# Reshaping a minibinder against a Bacillus infantis sigma factor

The target is a sigma-70 family RNA polymerase sigma factor from Bacillus infantis, or possibly one domain of it: MAKLTLDGLYEEYARDVLRYLLSLSADRATAEDMMQETFYRAYLHIEDLHDEKVRPWLFRVAQNAYIDHIRKRKKESITSDEFFTGLKDNGASVEHLVFQQEKLGEVIVRMQRLPEPHKQALLLVTVHDFTYREASEILGVSESNTRLLVFRARKKLRDFERGEEDE

The starting design is a 69-residue minibinder: SLSSSEIEIKAAEEAHPKIKIIAKSKEAKKEFEELKESVKNMLKENGISDEDVKEVLEFLDGIFKDETQ

Here is the predicted structure of the unmutated complex.
């Protein structure tokens, strides 16, 4: 394996990782925190990287950091008022931040209405150009189930567009 | 009533486990083509456009390829 450094990984992949986390997260501050967590974990585990491609491996690290973040927020919401206070203090909505920060457009806004597994699979395959095999390894599901998640996601997005036009 | 997308999703979901079984058959290719024709006819009977039927069949092809590699 060629020498891999944290600085090299960050310079090469930070923008791509941040785009993925922004598409999943409610706000930019959260996405940046998870990006920092991602590269911290990558640094700790870079020596365990053997025959894996770097980019899919790094996205798996990011995926795991995101899942841990969601799980931590659900645990904190069981303690109730602190979680709700934090949400109120975040400021602009996800849709507003996306339009102001990156101008990602209506597709990303509609993707927020998808269940998490559908959104994750669709982003990995269509926005980040992973193969179904690579996406399945990132998500920890079978390749055929990944295809089904993407298929469902695309059809649900089409329904969201049609529903808005009927008004 | 069910939207076009709901009908397509249901067809894909019902076919998915059948393809896994078919992939283990000695006659896998023949059985798969028969399944595709059945799905195609059901979708057309429900008014699904030719373009959308094609998308469903391509999804089924992908599943079959994955299961028979």
């Amino acid at each position: 394996m060629a020498k891999l450094t944290l600085d090299g990984l960050y310079e090469e992949y930070a923008r791509d990782v941040l785009r993925y986390l922004l598409s999943l997260s409610a706000d930019r501050a959260t996405a940046e925190d998870m990006m920092q967590e991602t590269f911290y974990r990558a640094y700790l585990h870079i020596e365990d990287l053997h025959d894996e491609k770097v980019r899919p491996w790094l996205f798996r690290v990011a995926q795991n950091a995101y899942i841990d973040h969601i799980r931590k927020r659900k645990k904190e919401s069981i303690t109730s008022d602190e979680f709700f206070t934090g949400l109120k203090d975040n400021g602009a909505s996800v849709e507003h931040l996306v339009f102001q920060q990156e101008k990602l457009g209506e597709v990303i806004v509609r993707m927020q209405r998808l269940p998490e597994p559908h959104k994750q699979a669709l982003l990995l395959v269509t926005v980040h150009d992973f193969t179904y095999r690579e996406a399945s390894e990132i998500l920890g599901v079978s390749e055929s189930n990944t295809r089904l998640l993407v298929f469902r996601a695309r059809k649900k997005l089409r329904d969201f567009e049609r529903g808005e036009e009927d008004e | 009533s069910l939207s076009s997308s709901e009908i397509e999703i249901k067809a894909a979901e019902e076919a998915h486990p059948k393809i896994k079984i078919i992939a283990k058959s000695k006659e896998a290719k023949k059985e798969f083509e028969e399944l595709k024709e059945s799905v195609k006819n059901m979708l057309k009977e429900n008014g699904i456009s030719d373009e959308d039927v094609k998308e469903v069949l391509e999804f089924l092809d992908g599943i079959f390829k994955d299961e028979t590699q």

The site is a helical stretch of the target, where hydrophobic Leu148 and Phe151 lie among positively charged Arg147, Arg152, Lys155 and Arg158. Ser144 and acidic Glu143 mark one end, and Asp159 the other. The binder meets this surface with its first and third helices. Every substitution is in the binder, and residues numbered above 100 belong to the target.

All structures and outcomes here are computed predictions, not measurements. Each round modifies the current lead, initially the starting design, and is compared with it.

## Round 1: p.Glu6Ser/p.Asp52Glu/p.Glu55Asp

Glu6 has no steady target contact. In helix 3, Asp52 forms a salt bridge with Arg158, and Glu55 with both Lys155 and Arg158.

The modelled interface deteriorates sharply, and no reliable pose emerges. Both helix 3 swaps preserve charge but alter reach, which may matter, although the three substitutions cannot be judged separately.

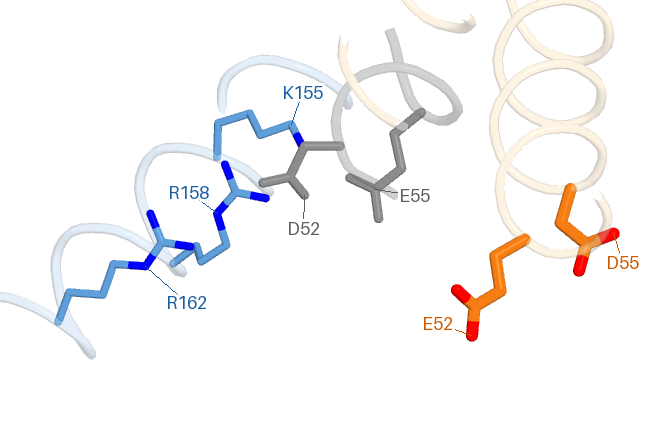
Overlay of p.Asp52Glu/p.Glu55Asp near target Lys155, Arg158 and Arg162, with old side chains gray, new ones orange and target residues blue. Each close-up shows one of several predicted models, with close polar atoms joined by dashes; the text counts only contacts that most of the models share.

## Round 2: p.Ile63Gln

Ile63, in helix 3, rests against Ser144 and Arg147.

The variant comes out far behind in the prediction and cannot be placed with confidence. A polar amide probably substitutes poorly for isoleucine's hydrophobic packing, whether against the target or within the binder.

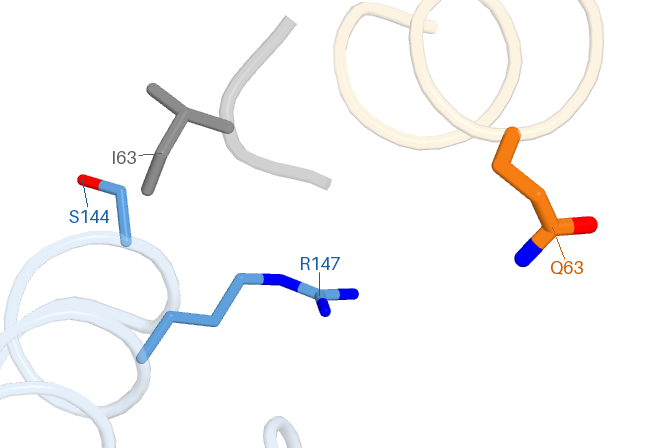
Overlay of p.Ile63Gln beside target Ser144 and Arg147.

## Round 3: p.Phe59Leu

Phe59, a turn earlier in helix 3, packs against Arg147, Leu148 and Phe151.

The modelled interface improves, and this variant becomes the current lead. Leu59 keeps the same partners. The binder's Glu8 now reaches Phe151 and His16 reaches Asn145 and Leu148, while Ile63 eases off Arg147. A smaller hydrophobic side chain may let helix 1 settle closer.

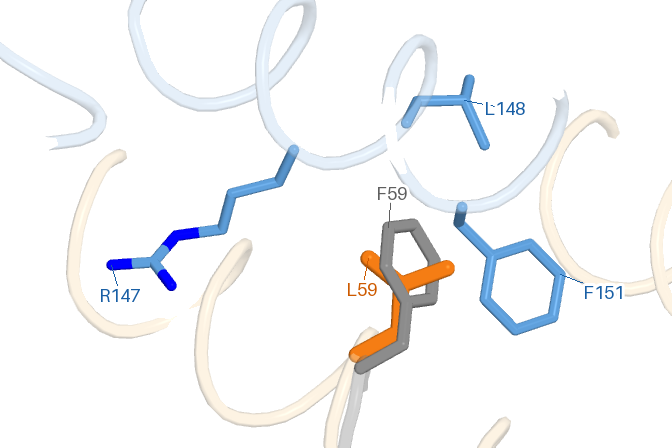
Close-up of p.Phe59Leu with target Arg147, Leu148 and Phe151.

## Round 4: p.His16Phe/p.Val56Met/p.Asp66Ala

His16 hydrogen-bonds to Ser144 and also lies against Asn145 and Leu148. Val56 touches Phe151. Asp66 bonds to the Ser144 backbone and pairs with Arg147, but sits close to the like charge of Glu143.

This combination comes out ahead in the prediction and is carried forward as the current lead. Phe16 keeps histidine's packing without its hydrogen bond, Met56 stays on Phe151, and Ala66 touches only Glu143. Elsewhere, Ser4 and Ser5 gain hydrogen bonds to Arg158 and the Lys155 backbone, respectively. Relief of charge repulsion and added hydrophobic surface could both help, but neither is tested alone.

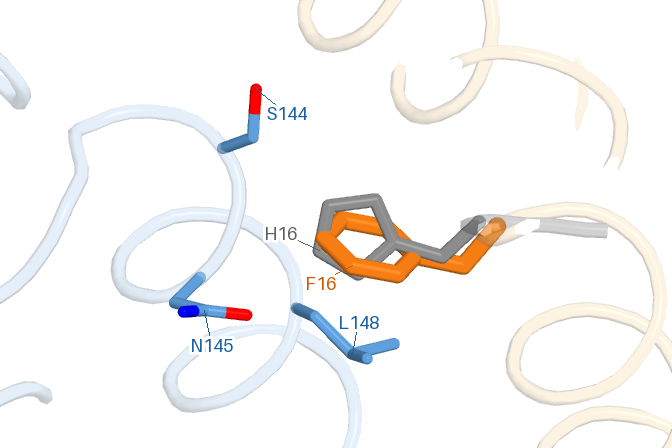
Close-up of p.His16Phe with target Ser144, Asn145 and Leu148.

## Round 5: p.Glu13Asp

Glu13, in helix 1, lies along Arg152 and forms a salt bridge with it.

The modelled interface holds about level, so the lead keeps Glu13. The shorter Asp13 loses the packing but retains the bridge, suggesting that charge matters more than length here.

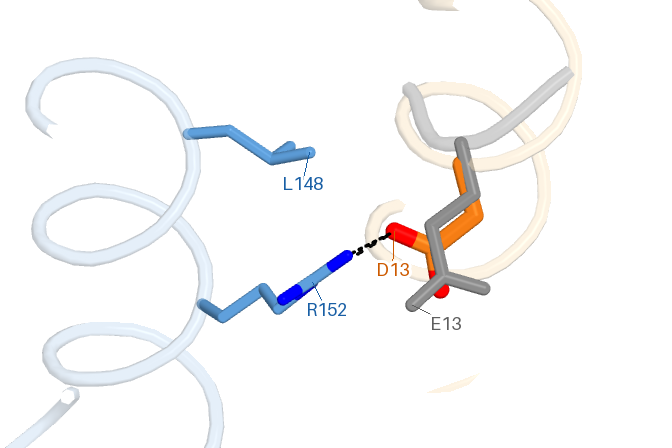
Close-up of p.Glu13Asp with target Leu148 and Arg152.

## Round 6: p.Gly62Asp/p.Ala66Glu/p.Glu67Ala

Toward the end of helix 3, Gly62 grazes Arg147, Ala66 touches Glu143, and Glu67 hydrogen-bonds to Ser144.

The variant falls behind in the prediction and is dropped. Asp62 gains a salt bridge with Arg147 and Glu66 gains hydrogen bonds around Ser144, but negative charge returns beside Glu143. Ala67 loses steady contact, Phe16 leaves Asn145, and Leu59 leaves Leu148. The new polar contacts apparently do not offset the repulsion and lost contacts.

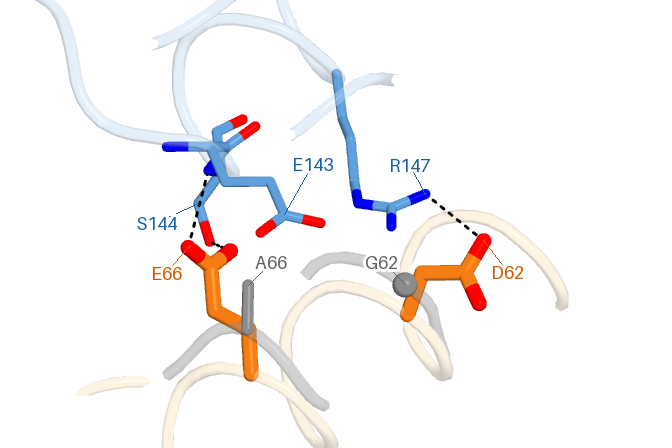
Close-up of p.Gly62Asp/p.Ala66Glu with target Glu143, Ser144 and Arg147.

## Round 7: p.Ser4Asn/p.Leu59Val/p.Glu67Lys

Ser4 hydrogen-bonds to Arg158 and Arg162, Leu59 sits on Arg147, Leu148 and Phe151, and Glu67 bonds to Ser144.

A steep deterioration of the modelled interface follows, leaving no dependable pose. Valine may be too short where leucine fits, and lysine adds positive charge near an already positive surface. Any of the three could be responsible.

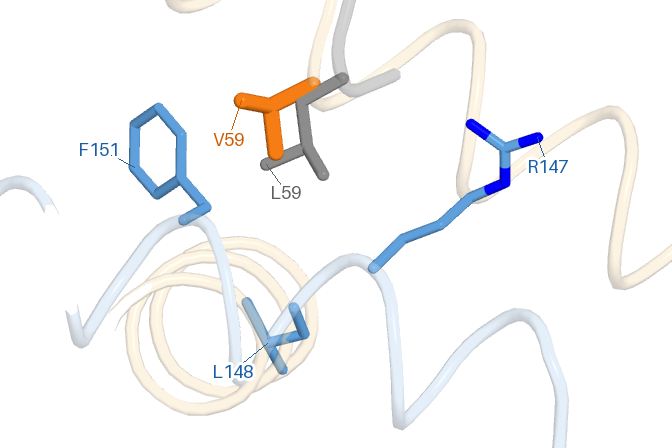
Overlay of p.Leu59Val with target Arg147, Leu148 and Phe151.

## Round 8: p.Ala12Leu

The methyl group of Ala12, in helix 1, packs against Phe151.

In the prediction, leucine lands far behind. It reaches Leu148 as well as Phe151, yet Ser4 and Ser5 lose their hydrogen bonds to Arg158, and Ser5 its bond to the Lys155 backbone. The extra bulk plausibly levers the start of helix 1 out of position.

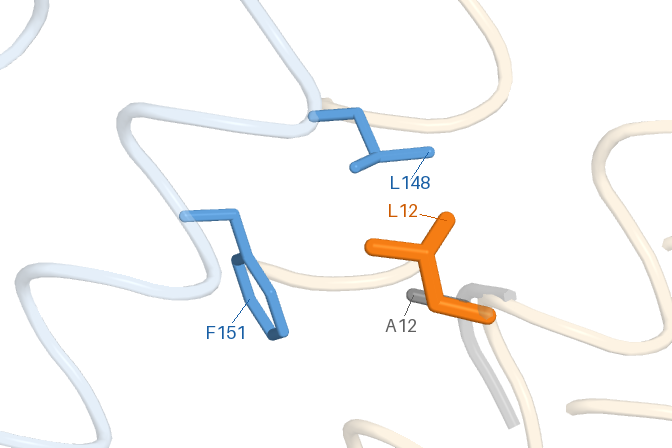
Close-up of p.Ala12Leu with target Leu148 and Phe151.

## Round 9: p.Phe16Leu

Phe16 covers Ser144, Asn145 and Leu148 from helix 1.

The prediction is essentially unchanged, and Phe16 stays. Leu16 only brushes those residues, so close aromatic packing seems dispensable at this position.

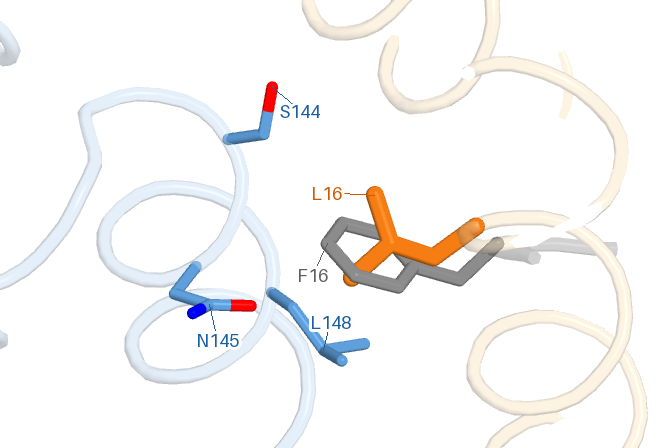
Close-up of p.Phe16Leu with target Ser144, Asn145 and Leu148.

## Round 10: p.Glu8Tyr

Glu8, in helix 1, packs on Phe151 and Lys155 and forms salt bridges with Lys155 and Arg158.

The modelled interface deteriorates badly. Tyr8 keeps the packing but cannot form salt bridges, and Ser4 and Ser5 lose some of their contacts. Glu55 picks up Arg158, apparently without compensating. This points to a need for negative charge at position 8, though the ring's bulk may also interfere.

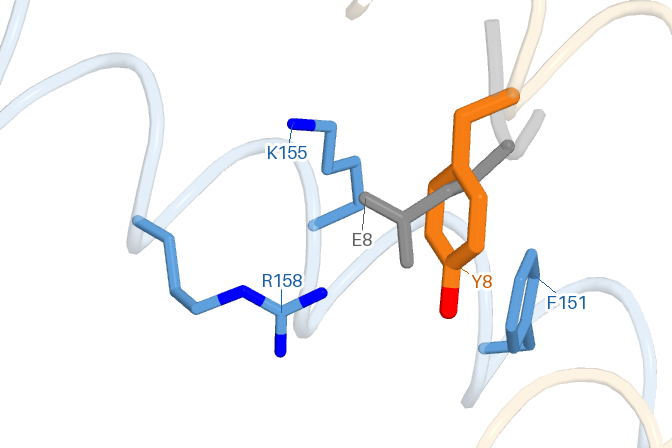
Close-up of p.Glu8Tyr with target Phe151, Lys155 and Arg158.

## Round 11: p.Ala12Trp

Ala12, with its contact to Phe151, is now exchanged for the largest side chain.

Tryptophan comes out far behind in the prediction, with no trustworthy placement. Together with the leucine result, this suggests there is little spare room against Phe151.

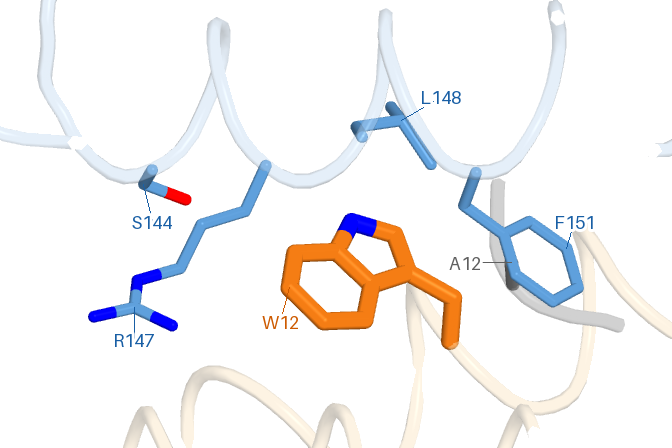
Close-up of p.Ala12Trp with target Ser144, Arg147, Leu148 and Phe151.

## Round 12: p.Ser3Glu/p.Ser5Tyr/p.Gly62Trp

Ser3, in the opening loop, skims Asp159, and Gly62 skims Arg147. Ser5 hydrogen-bonds to Arg158, Asp159 and the Lys155 backbone.

The modelled interface deteriorates severely, and the pose becomes uncertain. Glu3 could repel Asp159, tyrosine is unlikely to reproduce serine's short-range bonds, and tryptophan may crowd Arg147. These possibilities remain entangled.

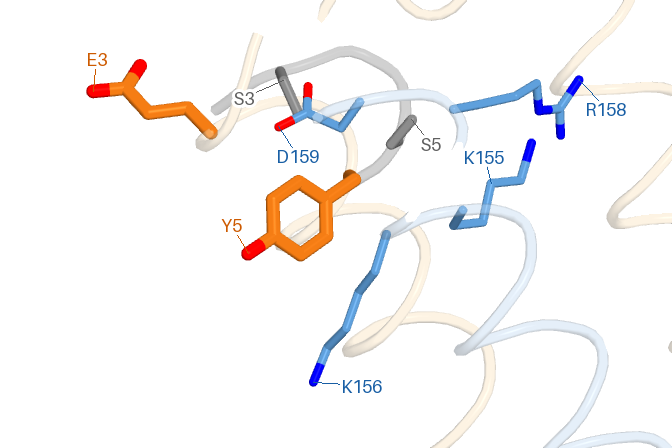
Close-up of p.Ser3Glu/p.Ser5Tyr with target Lys155, Lys156, Arg158 and Asp159.

## Round 13: p.Ile9Thr/p.Glu13Val/p.Ile63Ser

Ile9 lies against Arg152 and Lys155, Glu13 pairs with Arg152, and Ile63 is now only lightly in touch with Ser144 and Arg147.

The trio ends up far behind in the prediction, without a settled pose. It removes the acid facing Arg152 and makes two hydrophobic positions polar, so several losses may add up.

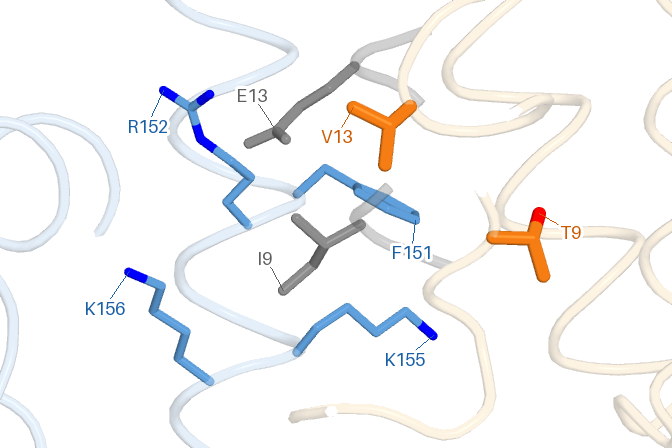
Overlay of p.Ile9Thr/p.Glu13Val with target Phe151, Arg152, Lys155 and Lys156.

## Round 14: p.Glu8Met/p.Ile63Phe/p.Ala66Asp

Glu8 bridges Lys155 and Arg158, Ile63 sits at the fringe of Ser144 and Arg147, and Ala66 meets Glu143.

Here the modelled interface deteriorates greatly, and the binder adopts a different pose. Met8 just reaches Gln112, while Phe63 and Asp66 make no steady contact. Losing the Glu8 salt bridges is a plausible contributor, as in round 10, but is not isolated.

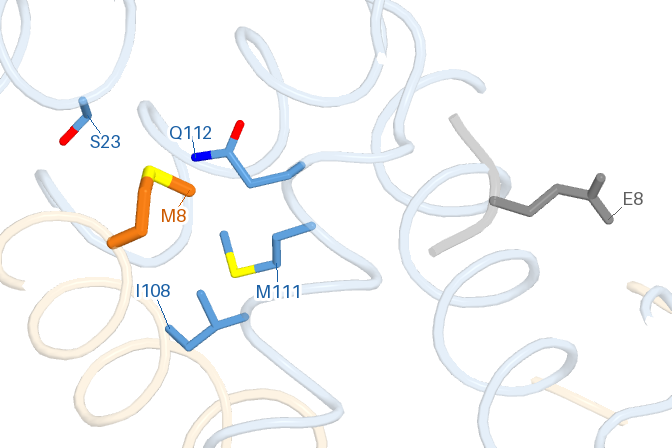
Overlay of p.Glu8Met with target Ser23, Ile108, Met111 and Gln112.

## Round 15: p.Ile9Val/p.Ala12Gly/p.Ile63Leu

Ile9 packs along Arg152 and Lys155, Ala12 meets Phe151, and Ile63 has only marginal target contact.

Although the substitutions look mild, the variant finishes far behind in the prediction and has no convincing pose. Valine and glycine both remove packing surface, and glycine tends to destabilize helices. The part played by Leu63 is unknown.

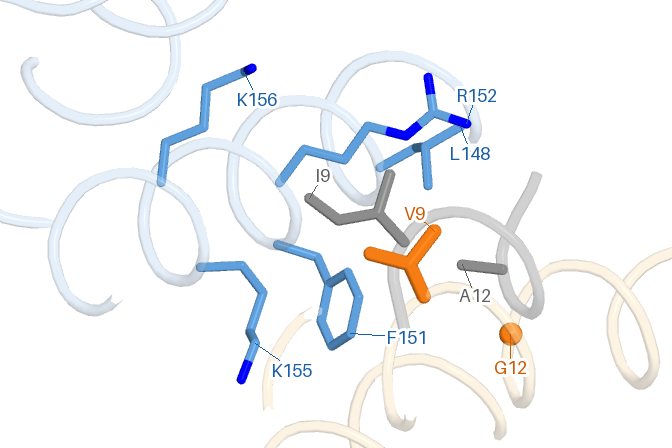
Close-up of p.Ile9Val/p.Ala12Gly with target Leu148, Phe151, Arg152, Lys155 and Lys156.

## Round 16: p.Ser5Gly/p.Ile63Ser/p.Glu67Asp

Ser5 bonds to Lys155, Arg158 and Asp159, Ile63 lightly brushes Ser144 and Arg147, and Glu67 bonds to Ser144.

The modelled interface deteriorates heavily, and no clear pose is found. Glycine lacks serine's hydroxyl, Ser63 gives up hydrophobic bulk, and Asp67 has less reach. Their individual effects cannot be told apart.

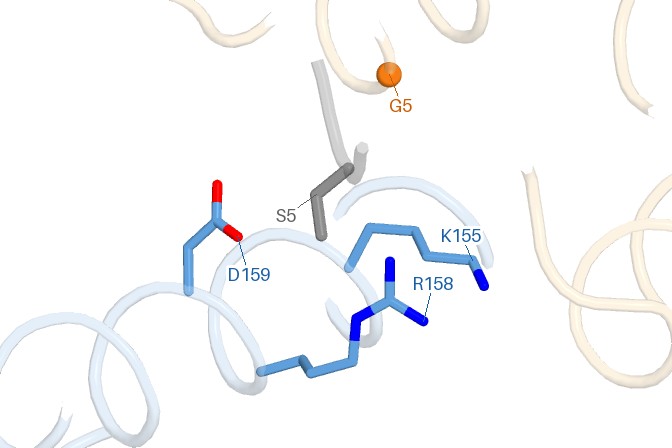
Overlay of p.Ser5Gly with target Lys155, Arg158 and Asp159.

## The resulting design

The best design is the lead from round 4, carrying p.His16Phe/p.Val56Met/p.Phe59Leu/p.Asp66Ala. It comes out far ahead of the start in the prediction, and its interface is modelled with confidence.

Its sequence is: SLSSSEIEIKAAEEAFPKIKIIAKSKEAKKEFEELKESVKNMLKENGISDEDVKEMLELLDGIFKAETQ

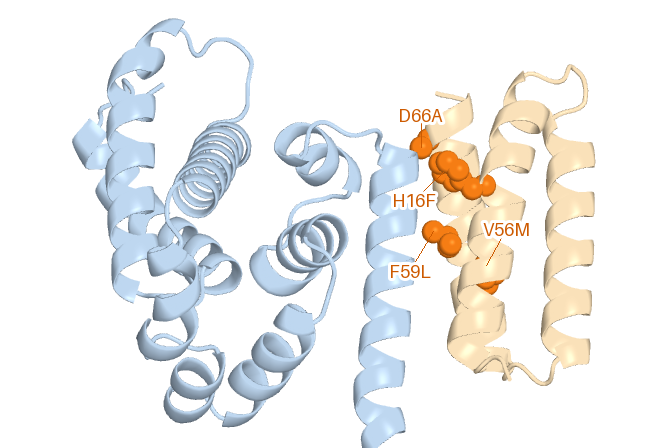
The final complex, with the target pale blue, the binder pale orange and side chains that differ from the start as orange spheres.

## What this target wants from a binder

The predictions favor a closely fitted hydrophobic center over the target's Leu148 and Phe151. On the binder, that means a small alanine at 12 and leucine rather than phenylalanine at 59, supported by Ile9 and Met56. Position 16 accepts phenylalanine or leucine. Ile63 appears worth keeping: every variant replacing it falls far behind, although only glutamine is tested alone and its light target contacts do not explain the pattern.

Around that center, the predictions favor acids facing the target's positive charges: Glu8, Asp52 and Glu55 toward Lys155 and Arg158, and glutamate or aspartate at 13 toward Arg152. Ser4, Ser5 and Glu67 supply hydrogen bonds at the two ends, though none is changed on its own.

The predictions disfavor bulk at 12, an uncharged replacement at 8, a polar side chain at 63 and, less certainly, an acid at 66 beside the target's Glu143.